Substitutions in a minibinder against an Actinomycetes DinB family protein

The site on this DinB family protein from Actinomycetes mixes aromatic and aliphatic side chains with charged glutamates and arginines, spread over helices and loops. A binder has to cover the nonpolar surface while leaving the polar groups with either a partner or access to water.

Target sequence: MPLVEAELDRRHPDRPKFRPTTPDGFREAWDLNERLWEATVARARRLPPDRLHESVDGEWSFIQTLRHLAFATESESWVGRCILGDSSPWHPLSLPWDQMDPRPGVPHDRDARPSLDEALALRLEGMAMTRRMVGSLTDERLDSRTEPLMGPGWPDEGETFPVRECLLVVLNEEWWHRIFAERDLAALEERG

Starting minibinder, 63 residues: MFFYKRAYKLIYLKTLKNYFPDTEEIYEFFSKNFGTDIDEFEELLDKVDKFEDVEELLDYLGI

Structure prediction before any mutation:
């Protein structure tokens, strides 16, 4: 494992900060994540709006990526549903991964074309939810498990997860999708 | 989920080949954990084998 991980850390000095072990570490990681994504969004805004819906290499567009991160962090998944026990209806613009089996109430509108501002409004609500959660995070909470999940959706009803692992998964989603988004933006910029 | 991205699968496959000599064992892991079928796996394997090292692969991927 060391060769690939070491090279990624060398190329991306901020990467190790996305694997924190303490509540303060998670707060610092989330602060850093917000700053990095703000810069990536600023880059995206300089492109023509239609370009943000274009696929690169047959994968998600920039807008679809934002919708997916909203799914991963908002009430639908690791923070809202799992850590906070939020039972709010799934936002129609949330986007789970293409291979997820359909679930009652979980949206699958891959072809929706919200504006950047509409996608960001959803995305930033999820980021703010996560910021509030890590802001009050304690060692005791970090070392605990979620309550069994209630109701249909994703993850499945009745499951529990270590809170630490929910947060590490979210940070991993945030880091990798930003790296892919930056690569995709470079390609989109070259299209003229 | 980022792990369904082709770029991530290539990076992970390059990593696993350093530790496992038997590609059938790696395929079973990819099939179970990523839903990768044999045709996709063989394409990924052919691609990753064209790179001499991890630096070359990451340069190719723009990462």
């Amino acid at each position: 494992m060391p060769l690939v991980e070491a090279e990624l850390d060398r190329r991306h000095p901020d990467r190790p900060k996305f694997r924190p072990t303490t509540p303060d570490g998670f707060r610092e990681a989330w602060d850093l994540n917000e700053r990095l994504w703000e810069a990536t969004v600023a880059r995206a805004r300089r492109l023509p709006p239609d370009r943000l819906h274009e696929s690169v290499d047959g994968e998600w567009s920039f807008i679809q990526t934002l919708r997916h991160l909203a799914f991963a962090t908002e009430s639908e998944s690791w923070v809202g549903r799992c850590i906070l026990g939020d039972s709010s209806p799934w936002h129609p613009l949330s986007l789970p991964w293409d291979q997820m089996d359909p679930r009652p109430g979980v949206p699958h509108d891959r072809d929706a074309r919200p504006s950047l501002d509409e996608a960001l409004a959803l995305r930033l609500e999820g980021m703010a939810m996560t910021r509030r959660m890590v802001g009050s995070l304690t060692d005791e909470r970090l070392d605990s498990r979620t309550e069994p999940l209630m109701g249909p959706g994703w993850p499945d009803e009745g499951e529990t997860f270590p809170v630490r692992e929910c947060l590490l998964v979210v940070l991993n989603e945030e880091w990798w999708h930003r790296i892919f988004a930056e690569r995709d933006l470079a390609a989109l910029e070259e299209r003229g | 989920m980022f792990f369904y991205k082709r770029a991530y699968k290539l990076i992970y496959l390059k990593t696993l080949k350093n530790y496992f000599p038997d590609t059938e064992e790696i395929y079973e892991f990819f099939s179970k954990n990523f839903g990768t079928d044999i045709d996709e796996f063989e394409e990924l394997l052919d691609k990753v084998d064209k790179f001499e090292d991890v630096e070359e692969l990451l340069d190719y991927l723009g990462i």

Nothing is measured in the laboratory: the structures are predicted, and each effect is judged from the computed interface. Each design is made from the current lead, initially the starting minibinder, and compared with it. Target residues are labelled as such, and all others belong to the binder.

Design 1. The prediction for K5A places it far below the current lead. K5, in the binder's N-terminal loop, lies against target E59 and F180 and forms a salt bridge with that glutamate. Alanine gives up both the charge and the long hydrocarbon stem. The variant cannot be placed reliably on the target, and this design does not separate the two losses.

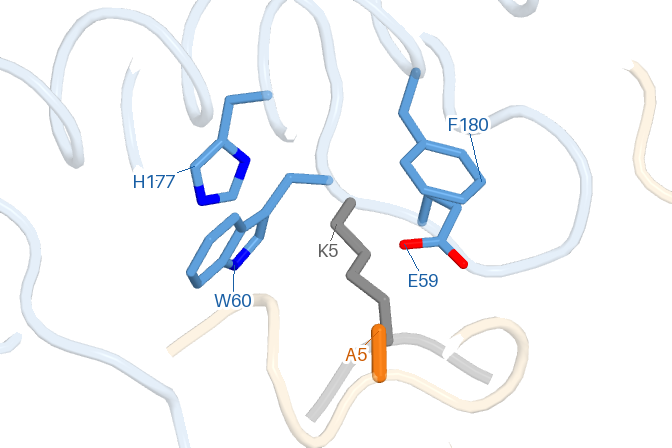
K5A near target E59, W60, H177 and F180, with the old side chain in gray, the new one in orange and target residues in blue. These views use one predicted model apiece and draw its polar contacts as dashes; the text goes by what most predictions agree on, which may be fewer bonds.

Design 2. The variant with K5E and E55H is predicted to bind worse. K5E puts a negative charge where lysine pairs with target E59, while E55H, in helix 4, removes one close to target E7. Repulsion at position 5 is plausible, but there is no dependable model of the complex, and neither substitution is tested alone.

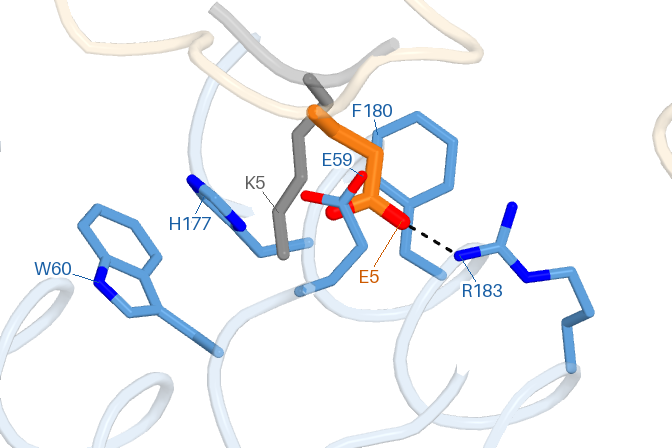
K5E with target E59, W60, H177, F180 and R183.

Design 3. Together, Y8V and E55N destabilize the modelled complex. In helix 1, V8 keeps the tyrosine's contact with target W176 and adds target F180. N55 removes the like-charge pairing with target E7 and gains a hydrogen bond to target R11. Elsewhere, however, M1 and F2 lose backbone hydrogen bonds to target H68 and E173, respectively, which may outweigh the local gains. The starting design remains the lead.

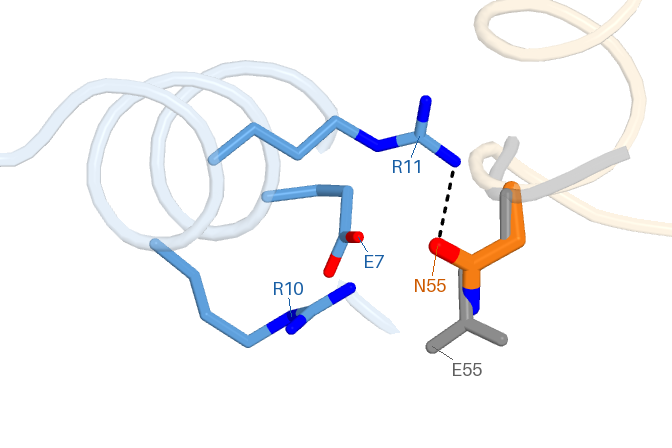
E55N with target E7, R10 and R11.

Design 4. Predicted binding after N18Q is stronger. N18, in helix 1, only grazes target L3, whereas glutamine rests against it. The extra methylene group probably supplies the reach needed to meet the target's N-terminal loop while retaining a polar amide. N18Q is carried forward.

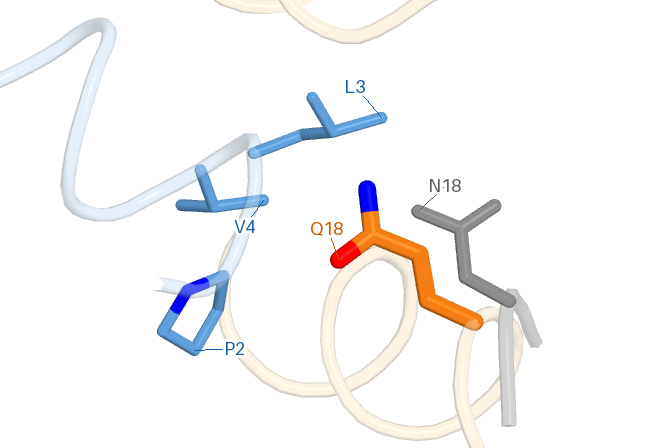
N18Q with target P2, L3 and V4.

Design 5. The V54P variant is expected to bind more strongly. V54, in helix 4, contacts target V4 and E7, and proline extends this patch to target P2 and L3. Its compact, rigid ring appears to suit the start of the target chain, even though Y4, T15 and E55 lose their packing against target Q99, V4 and E7, respectively. The current lead now carries N18Q and V54P.

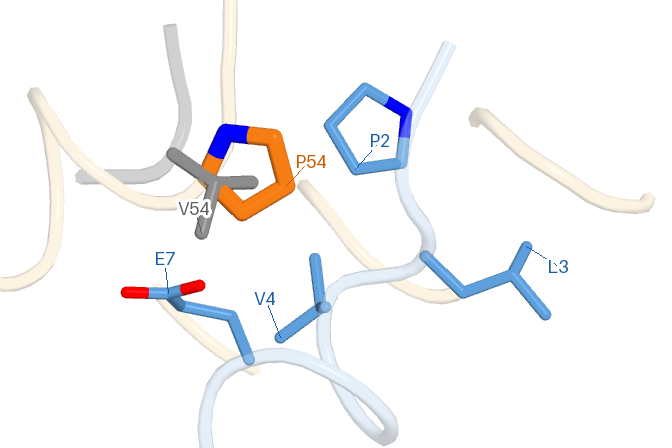
V54P with target P2, L3, V4 and E7.

Design 6. With P54Y, the binder ranks far below the current lead in predicted binding. Tyrosine retains target L3, V4 and E7 but loses target P2. Q18 also loses a hydrogen bond to the backbone of target P2, K14 parts from target V4, and Y8 from target F180. The large ring may keep the target's N-terminus from settling against helix 1.

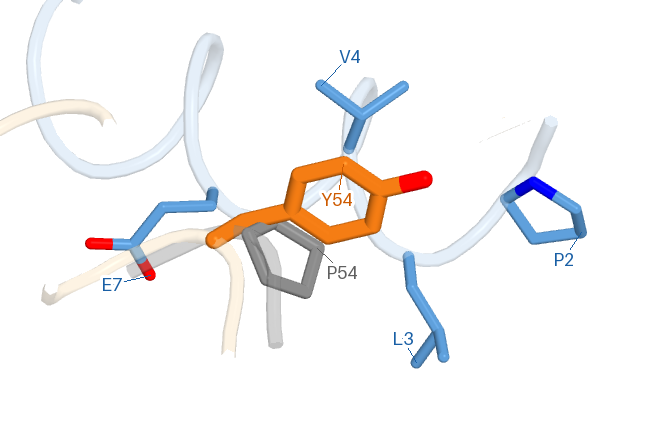
P54Y with target P2, L3, V4 and E7.

Design 7. Modelling A7I with E55F puts the pair far below the current lead. In helix 1, I7 keeps the alanine's contact with target F180 and adds target R183. F55 meets target L3 and E7 and preserves the backbone hydrogen bond to target R11. Meanwhile, K14, Q18 and P54 all lose contacts with the target's N-terminal segment. Added bulk may disturb that fit, though either substitution could be responsible.

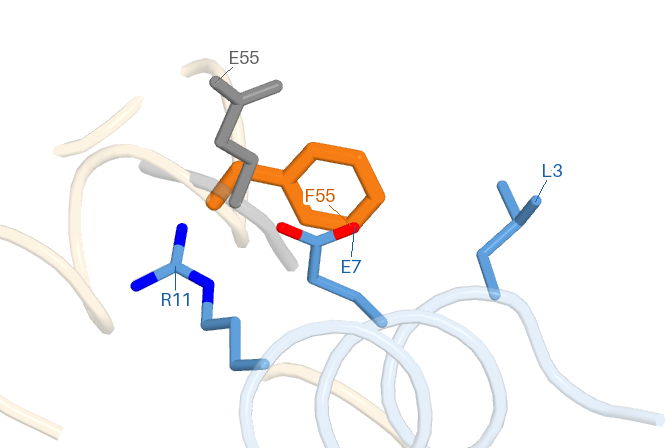
E55F with target L3, E7 and R11.

Design 8. The Y4A variant is predicted to bind about equally well. In the current lead, Y4 in the N-terminal loop lies against target W60, while alanine merely brushes target Q99. The neighbouring F3 gains contacts with target W176, H177 and F180, so the loop may compensate by rearranging. Y4A is not carried forward.

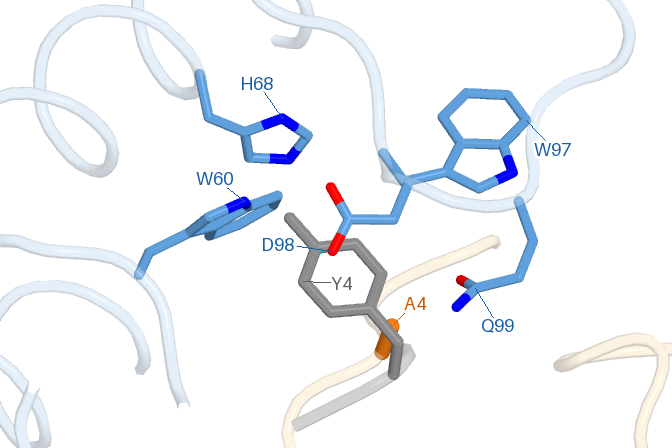
Y4A with target W60, H68, W97, D98 and Q99.

Design 9. P54R greatly destabilizes the computed complex. Proline fits against target P2, L3, V4 and E7, but the arginine variant yields no trustworthy arrangement from which to read contacts. Although arginine could in principle pair with target E7, this result and P54Y both suggest that the position accommodates large side chains poorly.

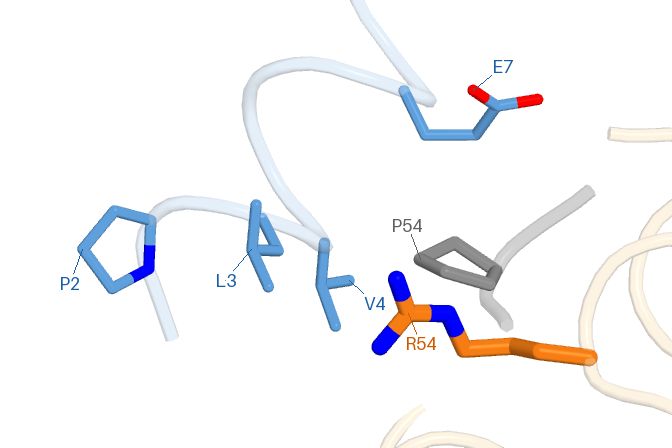
P54R with target P2, L3, V4 and E7.

Design 10. Modelled binding after M1Q is about the same. The binder's M1 contacts target W97, W154 and E173 and makes backbone hydrogen bonds to target H68 and E173. Glutamine keeps only target W97, while P54 gains a contact with target M1. The contacts do not explain why these losses cost so little. The lead keeps methionine.

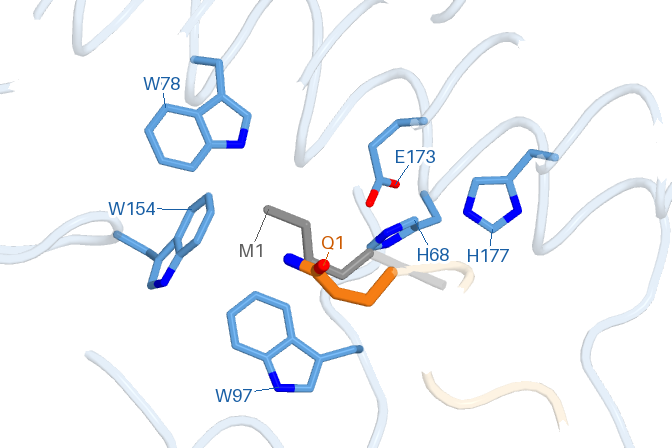
M1Q with target H68, W78, W97, W154, E173 and H177.

Design 11. The variant with Y4F and Q18L is expected to bind less strongly. F4 loses the tyrosine's contact with target W60 and finds no lasting partner. In the current lead, Q18 touches target L3 and hydrogen bonds to the backbone of target P2 and V4. Leucine has no side-chain amide and only skims target P2 and L3. The missing hydrogen bonds are a likely cause, but Y4F may contribute.

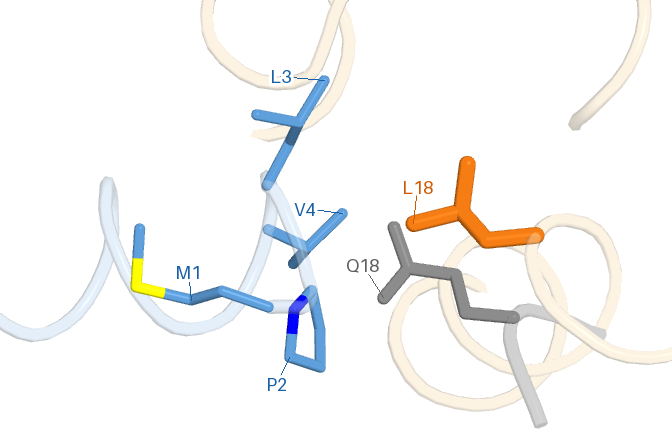
Q18L with target M1, P2, L3 and V4.

Design 12. With F3I and G62S, the binder is predicted to rank above the current lead. F3 has no persistent contact, whereas the smaller, branched isoleucine settles against target E173 and W176. In the C-terminal loop, serine turns glycine's marginal contact with target R183 into closer packing. M1 loses its backbone hydrogen bond to target E173. Either substitution could account for the gain, and both are carried forward.

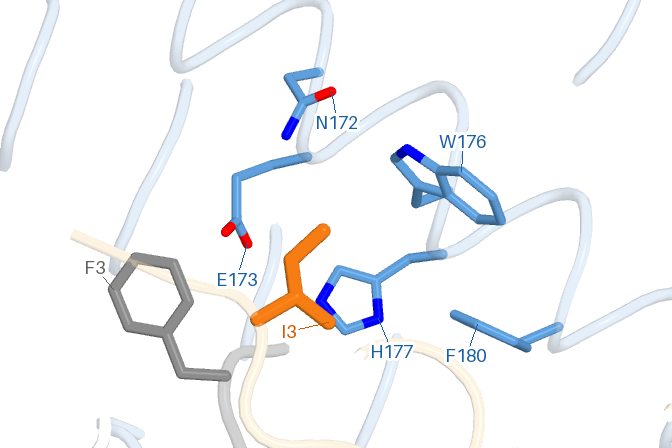
F3I with target N172, E173, W176, H177 and F180.

Design 13. The calculation for K5M places it roughly level with the current lead. Methionine lies against target E59 and F180 as lysine does, but cannot form the salt bridge. Set beside the large loss with K5A in the starting design, this suggests that a long side chain able to pack matters more here than a positive charge. The lead retains K5.

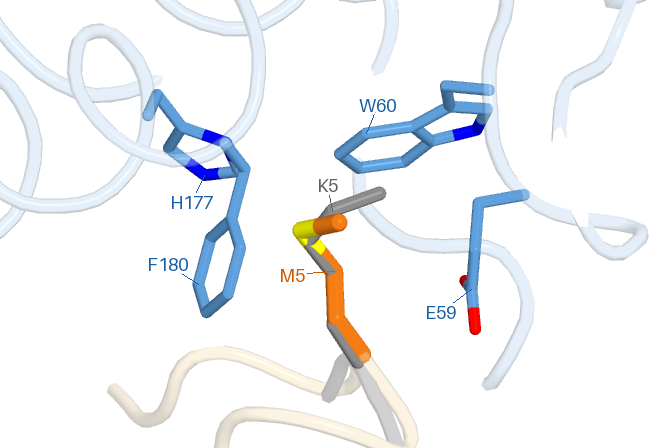
K5M with target E59, W60, H177 and F180.

Design 14. The variant with Y4K and Y8R binds far worse in the prediction. K4 contacts target W97, as Y4 does in the current lead. R8 keeps the tyrosine's contacts with target W176 and F180 and adds a salt bridge to target E173, while I3 loses target W176. Shielding a charge from water on this aromatic surface may cost more than the salt bridge returns, although the effect of Y8R is not isolated.

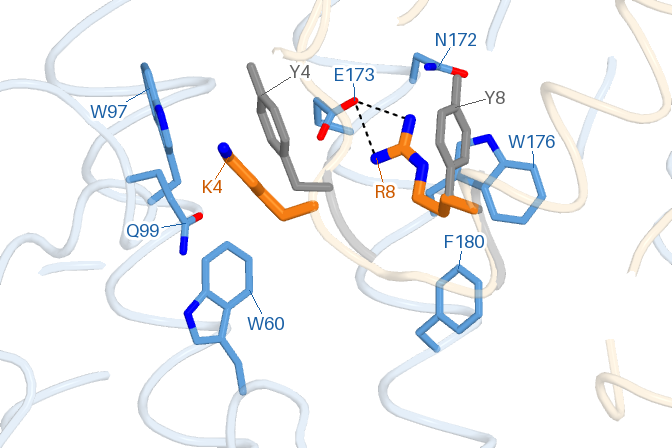
Y8R and Y4K with target W60, W97, Q99, E173, W176 and F180.

Design 15. I3Y makes the predicted complex less stable. Isoleucine sits against target E173 and W176, whereas tyrosine makes no consistent contact. New contacts from M1 and F2 to target E173 apparently do not compensate. Phenylalanine is similarly unengaged in the previous lead, although it reaches the target in the Y4A variant, so an aromatic ring at position 3 may fit poorly while Y4 is present.

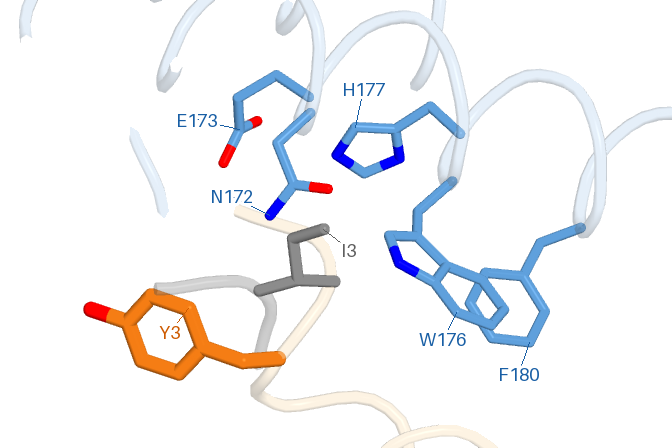
I3Y with target N172, E173, W176, H177 and F180.

Design 16. Computed binding after Q18G is much weaker. Glycine loses both the packing against target L3 and the hydrogen bonds to the backbone of target P2 and V4, and its flexibility may also loosen helix 1. Together with the asparagine and leucine variants, this suggests that position 18 benefits from both reach and a hydrogen-bonding tip. Q18 is retained.

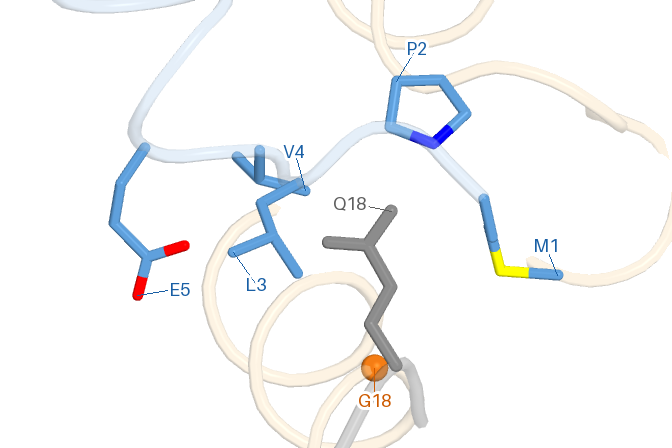
Q18G with target M1, P2, L3, V4 and E5.

The best of the series is design 12, which carries F3I, N18Q, V54P and G62S and ranks far above the starting design in predicted binding.

Final sequence: MFIYKRAYKLIYLKTLKQYFPDTEEIYEFFSKNFGTDIDEFEELLDKVDKFEDPEELLDYLSI

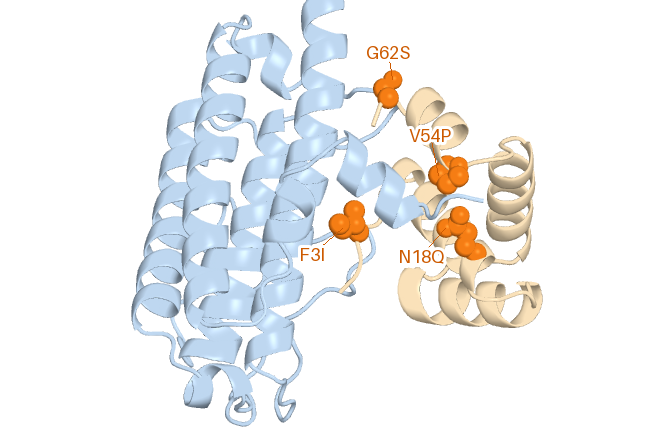
The whole final complex, with the target in pale blue, the binder in pale orange and the side chains that differ from the start as orange spheres.

The predictions favor a binder that fits closely against two parts of this target. At the target's N-terminal segment, they favor a compact proline at position 54 and a glutamine at position 18, whose amide reaches the target backbone. Single substitutions support both choices. K14, T15 and L58 add packing in this region of the final model, and D59 forms a salt bridge with target R11, though none of these is varied.

Around target W176 and F180, the predictions favor mostly nonpolar contact: isoleucine at position 3 and a long side chain, lysine or methionine, at position 5. A7, Y8, I11 and I63 cover more of this surface. S62 meets target R183 nearby, but its benefit is not separated from that of I3. Positions 1 and 4 appear more tolerant, accepting glutamine and alanine, respectively.

The substitutions to avoid, according to the predictions, are large side chains at position 54, truncation at position 5 or 18, and tyrosine at position 3. Paired substitutions argue less firmly against a negative charge at position 5, leucine at 18, valine or arginine at 8, and added bulk at 7 and 55. An extra contact or salt bridge does not ensure better predicted binding when the surrounding fit is disturbed.